Q: The target is a short-chain dehydrogenase from Nautiliaceae, possibly a single domain of it: MKILLTGASSGIGKAIKETLRDYEIITLCRNCDEKIDFNNINVLKNLKIDDVYGIIHNSGIGYFGQFEDIGTDKIQEMINVNFLAPMILTKNHLKDIKKNRGFIINISSTSAIHPARQGVVYGATKAALRHFGTSLFEEVRKSGVKVCTILPDMTLTNFHKNTYFKPSSDELAHIKPEDIAKIVKDIIEAPKNIVMHEVVIKPQIFKLDKK

The starting binder is this minibinder: SEDLEKMVKVEADDKKLTINIDLGDQSFEFVFPSDRSEEEIIEVLAIPGVSPELIAVAIEMVRAARRARS

Predicted structure:
Amino acid sequence: MKILLTGASSGIGKAIKETLRDYEIITLCRNCDEKIDFNNINVLKNLKIDDVYGIIHNSGIGYFGQFEDIGTDKIQEMINVNFLAPMILTKNHLKDIKKNRGFIINISSTSAIHPARQGVVYGATKAALRHFGTSLFEEVRKSGVKVCTILPDMTLTNFHKNTYFKPSSDELAHIKPEDIAKIVKDIIEAPKNIVMHEVVIKPQIFKLDKK
Amino acid sequence: SEDLEKMVKVEADDKKLTINIDLGDQSFEFVFPSDRSEEEIIEVLAIPGVSPELIAVAIEMVRAARRARS
């Protein structure tokens, strides 16, 4: 069973690759098994890997600032990498995924459902990816395809009230890449009658240590 | 930590303060006016994917960059 994984060189993508080591993982990124720049849509149009069982869309970029100051090239890049590339890559492989009764997993963000400060375009692309997943699932669910969106969250509602913090050593205040990867595996291995369609992931507590 | 510091780059000039956070699989760039308050910087950095630990490191690097230019 072949699984495509975007953005696998470090972070969440590396943890997913390690957690799914019993699967055939084909990685896509600038320095991966399939070398690709997701901002180059023309190259992506012709990318087809045979007999794909599932895709994990993990790559992403963000440019944050006042909206009028974000360059149009950066707007285009965020749309290409965060939204258009996932759609094209899915389009190119959907016939095989349907045949295999496989899956599509989108790594989005809670910025898809709550505004990110100075992240107007970033949030919009993550919301678009989330809605693509919802719409696609309704189209392909009768074919036995799972479509799932993971929304990691890191809420800092009290952080800005105290700027003399240092990182907390409390394990309950931290979500590690390995924690996300375990959830990805659980989604893939869920019983045939269950689709974990949207999963919001939050740390159990928010804590920073004072110096 | 030293690993968190590798994920963050801060550049400052007379007009702008730029913070880059590279998580490997995702990357973020934040641009502010050079005199933006720490409180407002923290509010913008407080997005999903950017841990409180990374924010703390970023703020220490902003302070260092501002000291080096004063």

A: All structures and outcomes here are computed predictions, and none comes from an experiment.

Q: The first candidate changes E to M at position 53, in the binder's second helix. What happens?

A: Predicted binding is essentially unchanged. Neither version has a reliable placement on the target, so no contacts can be compared. The starting design remains the template, the best design so far.

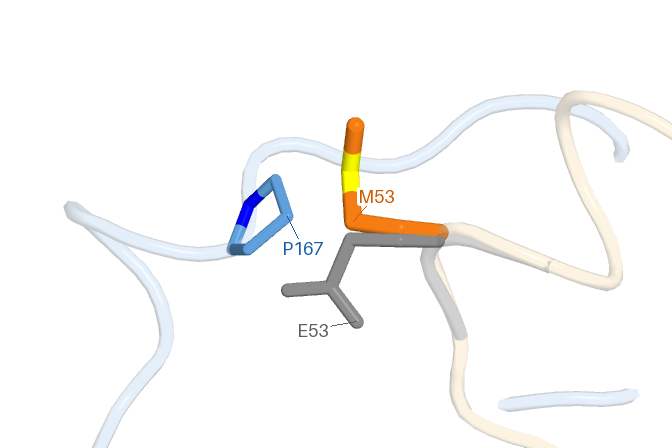
E to M at position 53 near target P167, with the old binder overlaid on the new pose, the old side chain gray, the new one orange and target residues blue. Each close-up shows one of several predicted models, with close polar atoms joined by dashes; the description keeps to bonds found in a majority of the models.

Q: What about G to L at position 24, F to L at position 28 and P to L at position 52?

A: The candidate comes out behind in the prediction. The edits span a loop, the third strand and the second helix, and with the pose still uncertain, none can be singled out.

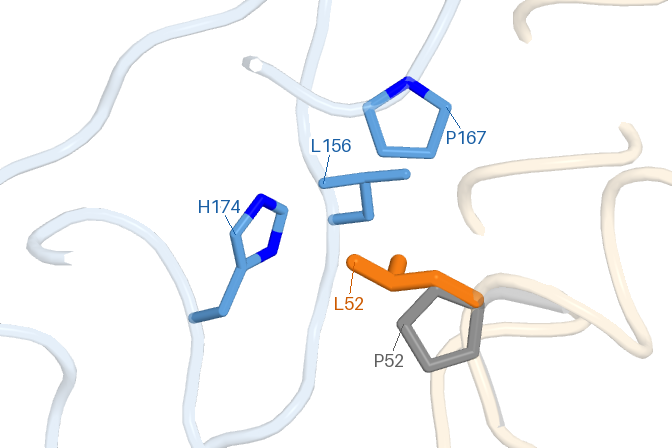
P to L at position 52 near target L156, P167 and H174, with the old binder overlaid on the new pose.

Q: And F to H at position 30?

A: That is predicted to be harmful. The third strand gets a more polar ring, but there is no dependable interface to explain the loss.

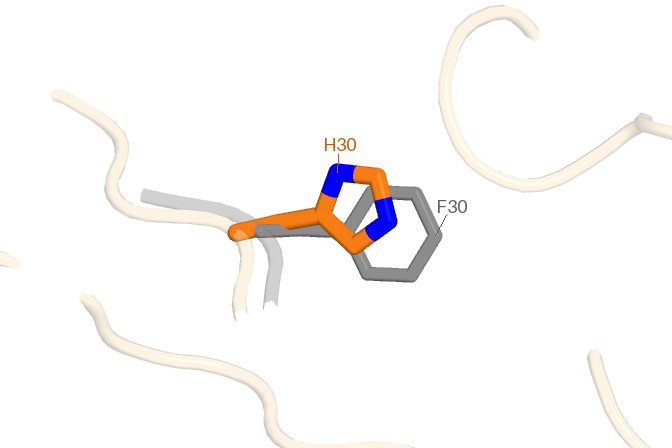
F to H at position 30, with the old binder overlaid on the new pose and no target residue close enough to draw.

Q: How do V to A at position 44, S to L at position 51 and R to N at position 63 fare?

A: Together they are predicted to diminish binding. They alter both helices and the connecting loop, and the docking remains too uncertain to say which matters.

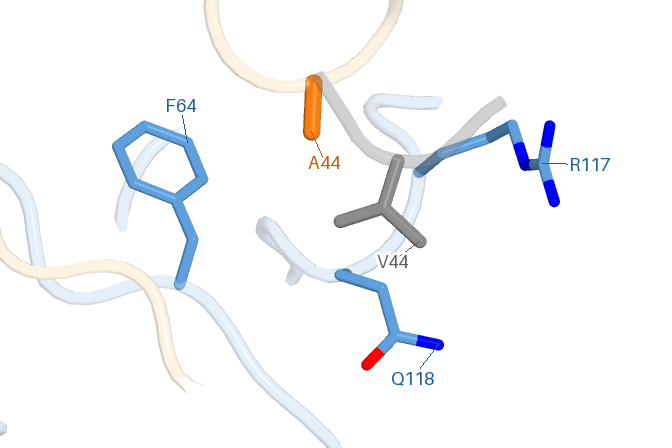
V to A at position 44, with target F64, R117 and Q118.

Q: What does F to R at position 30 do?

A: Predicted binding is reduced. The pose is still unresolved, but since both H and R lose ground, this strand position may prefer a hydrophobic side chain.

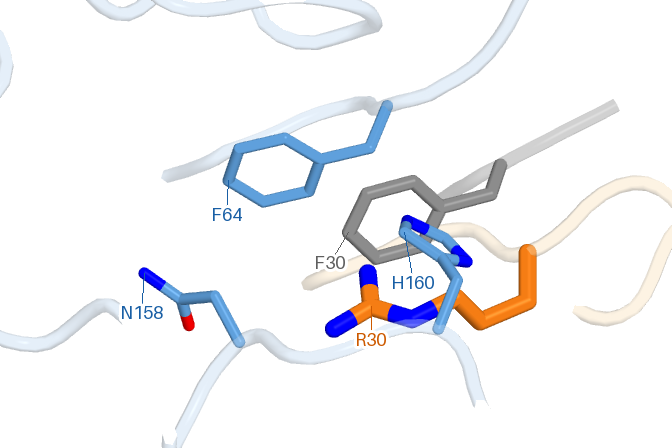
F to R at position 30, with target F64, N158 and H160.

Q: And E to D at position 43?

A: It is predicted to be harmless, though no help. Shortening this acid in the first helix leaves the placement unsettled, and the template stays.

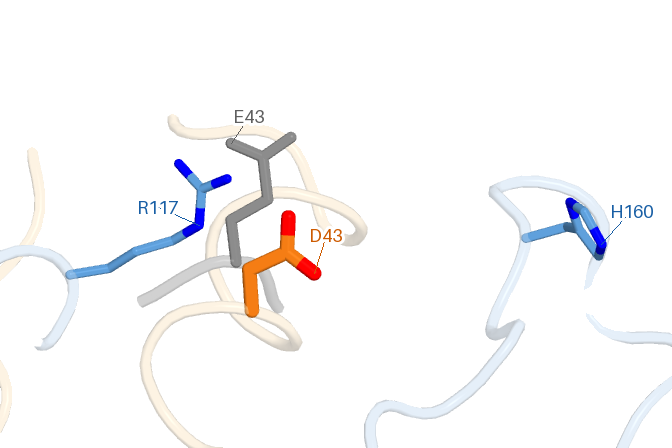
E to D at position 43, with target R117 and H160.

Q: What about E to D at position 29?

A: This edit comes out behind in the prediction. No trustworthy contacts show why, although D generally suits a strand like this one less well than E.

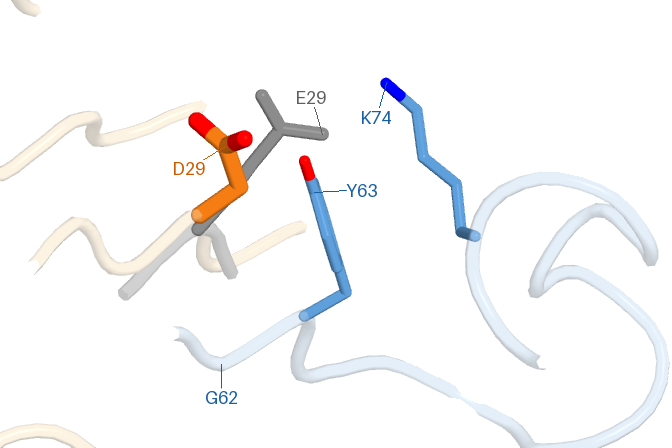
E to D at position 29, with target G62, Y63 and K74.

Q: How does E to Q at position 40 compare?

A: It comes out about level in the prediction. Removing this charge from the first helix yields no clear pose, and the edit is not kept.

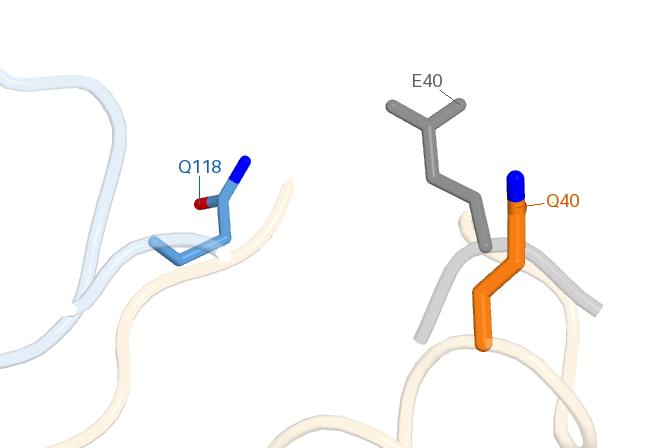
E to Q at position 40, with target Q118.

Q: And V to L at position 50?

A: It is predicted to boost binding greatly, and the candidate becomes the template. The binder now has a defined pose, yet its L50, in the loop between the helices, makes no consistent contact with the target. The effect may be indirect, with leucine settling the loop against the binder's own core.

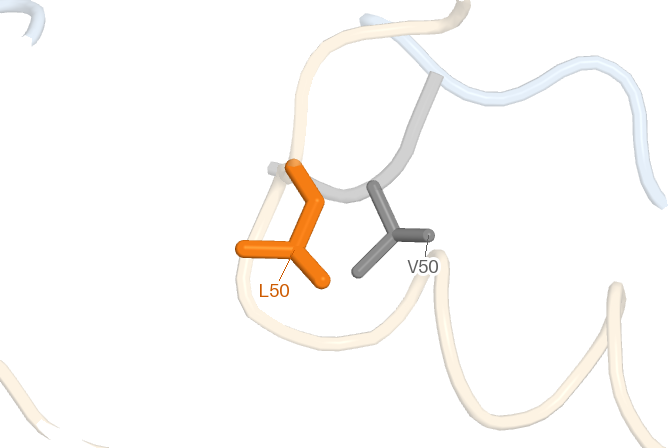
V to L at position 50, with no target residue close enough to draw.

Q: What comes of I to L at position 47?

A: Predicted binding is about the same, so the template holds. Both side chains, at the end of the first helix, rest against target F64 and A116, with a backbone hydrogen bond to target S109. Leucine loses target Y122 but adds a backbone bond to target S111, while binder R63 meets target Y164. The hydrophobic patch seems to accept either shape.

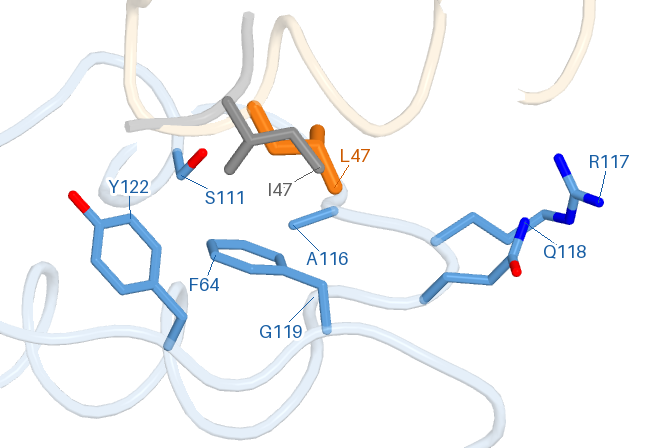
I to L at position 47, with target F64, S111, A116 and Y122.

Q: What about L to H at position 23, F to H at position 28 and F to M at position 30?

A: The set is predicted to be harmful. Binder position 23 keeps its backbone bond to target S10, and position 30 still touches target F64. Binder H28 retains target I61, G62 and F64 and gains a hydrogen bond to the G62 backbone, but loses target Y122. A polar ring may suit that greasy patch poorly, though the edits cannot be separated.

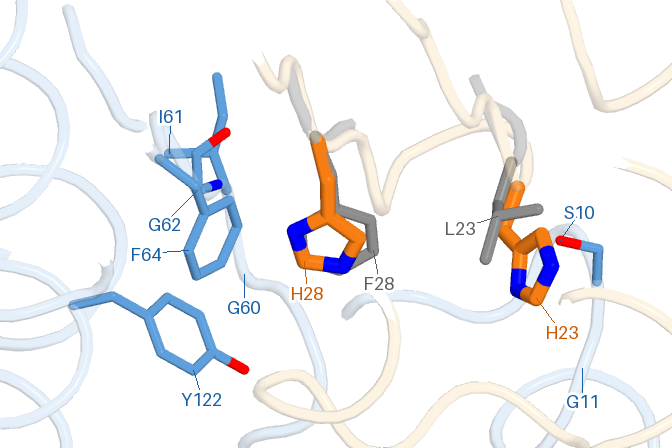
F to H at position 28 and L to H at position 23, with target S10, I61, G62, F64 and Y122.

Q: And Q to N at position 26, I to L at position 47 and P to F at position 52?

A: Predicted binding is improved, and all three edits enter the template. In the second helix, binder F52 keeps proline's contact with target P167 and also reaches target H174. Binder N26, in a loop, still bonds to the backbone of target N58 but loses that residue's side chain and target G60. Binder L47 trades target Y122 for S111 again, and binder F28 slips off target G62. Since the edit at 47 was neutral alone, the broader aromatic contact is a plausible but unproven cause.

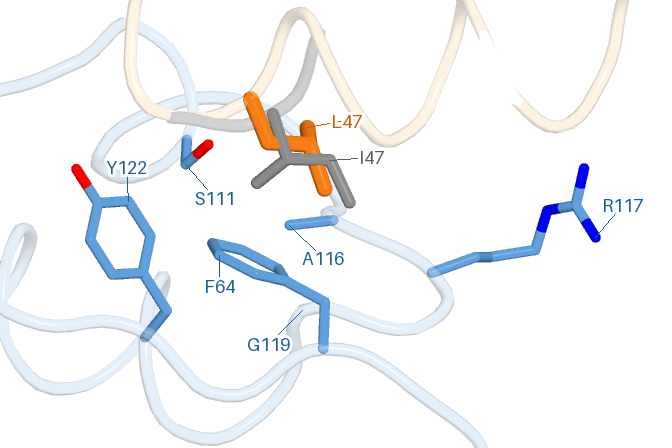
I to L at position 47, with target F64, S111, A116 and Y122.

Q: What does A to Q at position 46 bring?

A: It makes little difference to predicted binding. In the first helix, alanine only grazes target T155, whereas glutamine bonds to the backbone of target L156 and lies against target T157. Restraining a flexible side chain may offset those gains, and the edit is dropped.

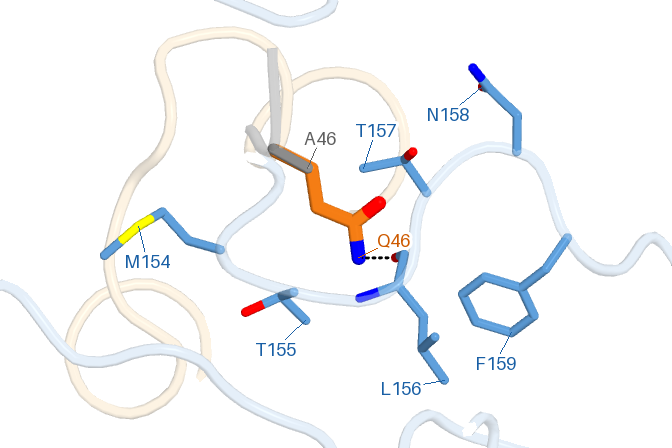
A to Q at position 46, with target T155, L156 and T157.

Q: And G to N at position 49?

A: This edit is predicted to be helpful and joins the template. In the loop between the helices, glycine hardly reaches target M154. Asparagine hydrogen-bonds to the backbone of target S108 and nestles against target P152, although binder L47 loses its bond to target S111. The short amide probably fills a gap while satisfying a backbone polar group.

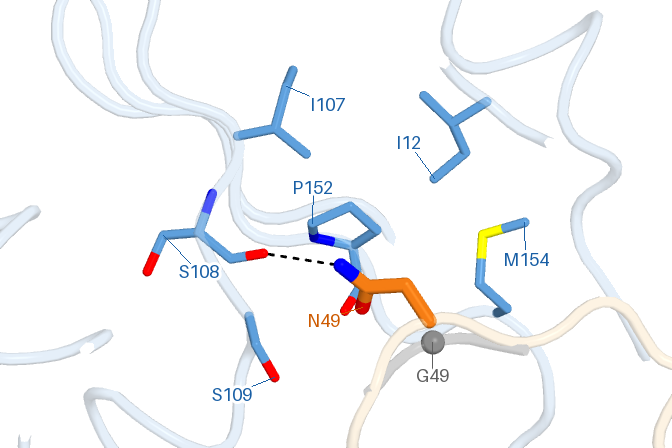
G to N at position 49, with target S108, P152 and M154.

Q: How about E to Q at position 29?

A: The edit is predicted to be harmless, but gains nothing and is not kept. The salt bridge to target K74 goes, while backbone pairing with target G62 and F64 and contact with target Y63 persist. With the earlier loss for D, this suggests that length or strand preference matters more than charge.

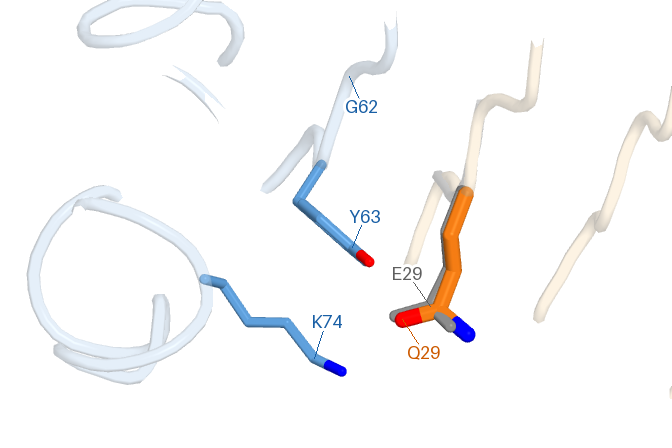
E to Q at position 29, with target G62, Y63 and K74.

Q: What follows from D to E at position 25, F to L at position 30 and P to E at position 48?

A: Predicted binding is sharply reduced. Binder E25 keeps the loop's hydrogen bonds to target A8 and S9 and adds a backbone bond to target S59, but fits less closely against S9. Binder L30 still touches target F64, as does binder E48, which loses target Y122. Elsewhere, binder F28 gains target Y122 and binder N26 loses target G60. Replacing a rigid loop proline with a charge beside aromatic rings could be costly, but no candidate isolates that edit.

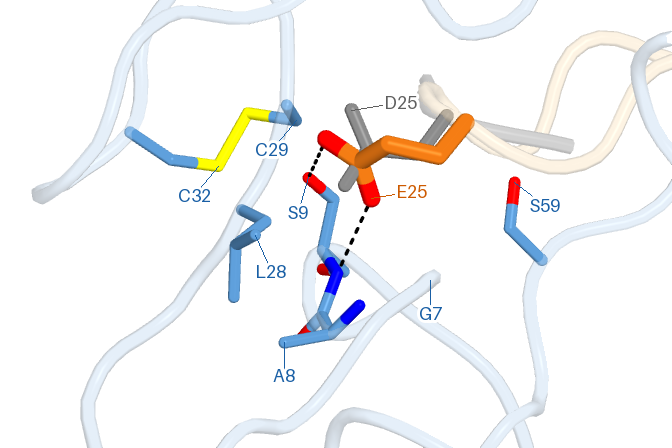
D to E at position 25, with target G7, A8, S9, C29 and S59.

Q: And E to D at position 39, E to R at position 43 and F to I at position 52?

A: The candidate comes out roughly even in the prediction, so the template stands. Binder D39 lets go of target F159 and K161. Binder I52 keeps target H174 but loses target P167, S168 and S169. Binder R43 swaps a salt bridge with target R117 for an approach between like charges, while bonding to that residue's backbone and to target Q118. Binder E40 takes over the salt bridge, and binder R36 loses its bond to target Q118. Gains and losses may cancel.

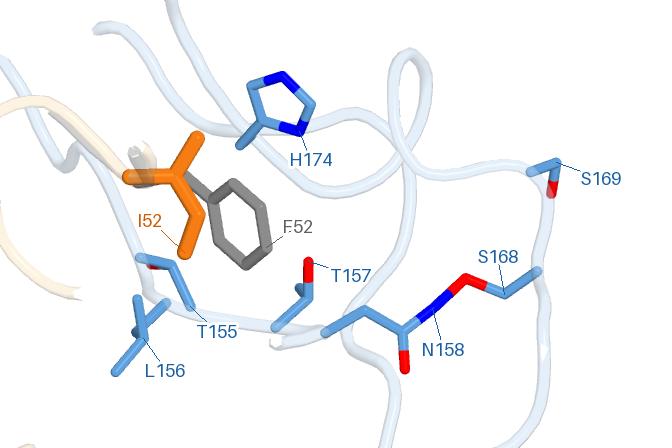
F to I at position 52, with target S168, S169 and H174.

Q: What about S to R at position 27?

A: Predicted binding hardly moves, and the edit is left out. Both residues pair their strand backbone with target G60 and G62. Arginine adds contact with target I61 and a salt bridge to target E77, but sits near the positive target R30, which may erase the benefit.

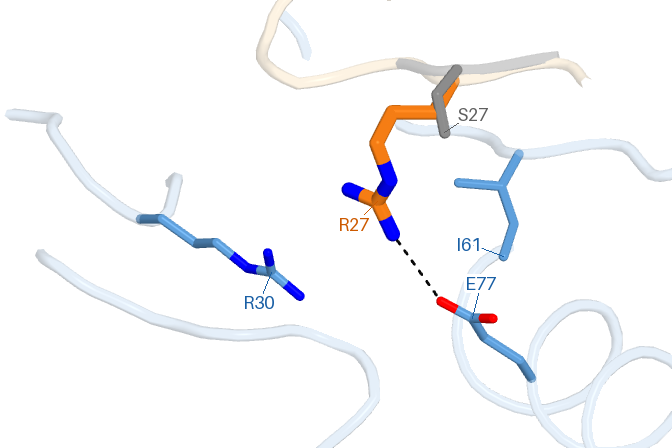
S to R at position 27, with target R30, I61 and E77.

Q: Which design is best overall?

A: The template carrying Q to N at position 26, I to L at position 47, G to N at position 49, V to L at position 50 and P to F at position 52. It comes out far ahead of the start in the prediction, with a confidently modelled interface: SEDLEKMVKVEADDKKLTINIDLGDNSFEFVFPSDRSEEEIIEVLALPNLSFELIAVAIEMVRAARRARS

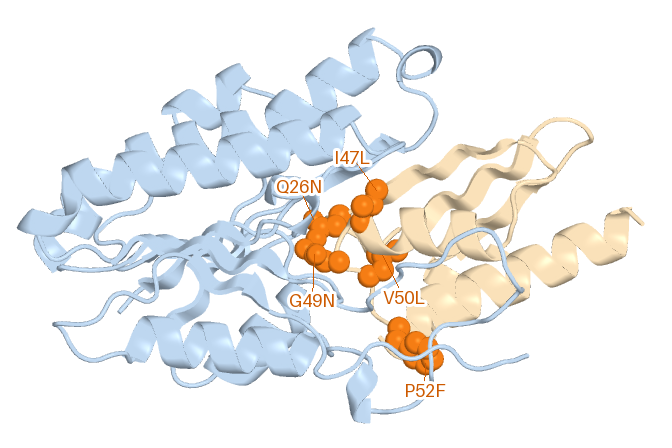
The whole final complex, with the target pale blue, the binder pale orange and side chains that differ from the start as orange spheres.

Q: What does this target want from a binder?

A: The predictions favor a strand whose backbone, at binder positions 27, 29 and 31, pairs with target G60, G62 and F64. Just before it, the short polar binder residues D25 and N26 bond to the target backbone at A8, S9, N58 and G60. Hydrophobic binder residues F28, F30, V44, L47 and P48 surround target F64.

The clearest predicted gains from single edits come from binder L50, probably supporting its loop, and binder N49, reaching the backbone of target S108. Binder F52 covers target P167 and H174, though isoleucine is tolerated alongside other edits.

The predictions argue against H or R at binder position 30 and D at position 29 and, less certainly, against polar or charged replacements at positions 28 and 48. Extra hydrogen bonds or salt bridges at the rim, as at binder positions 46 and 27, bring no clear predicted benefit.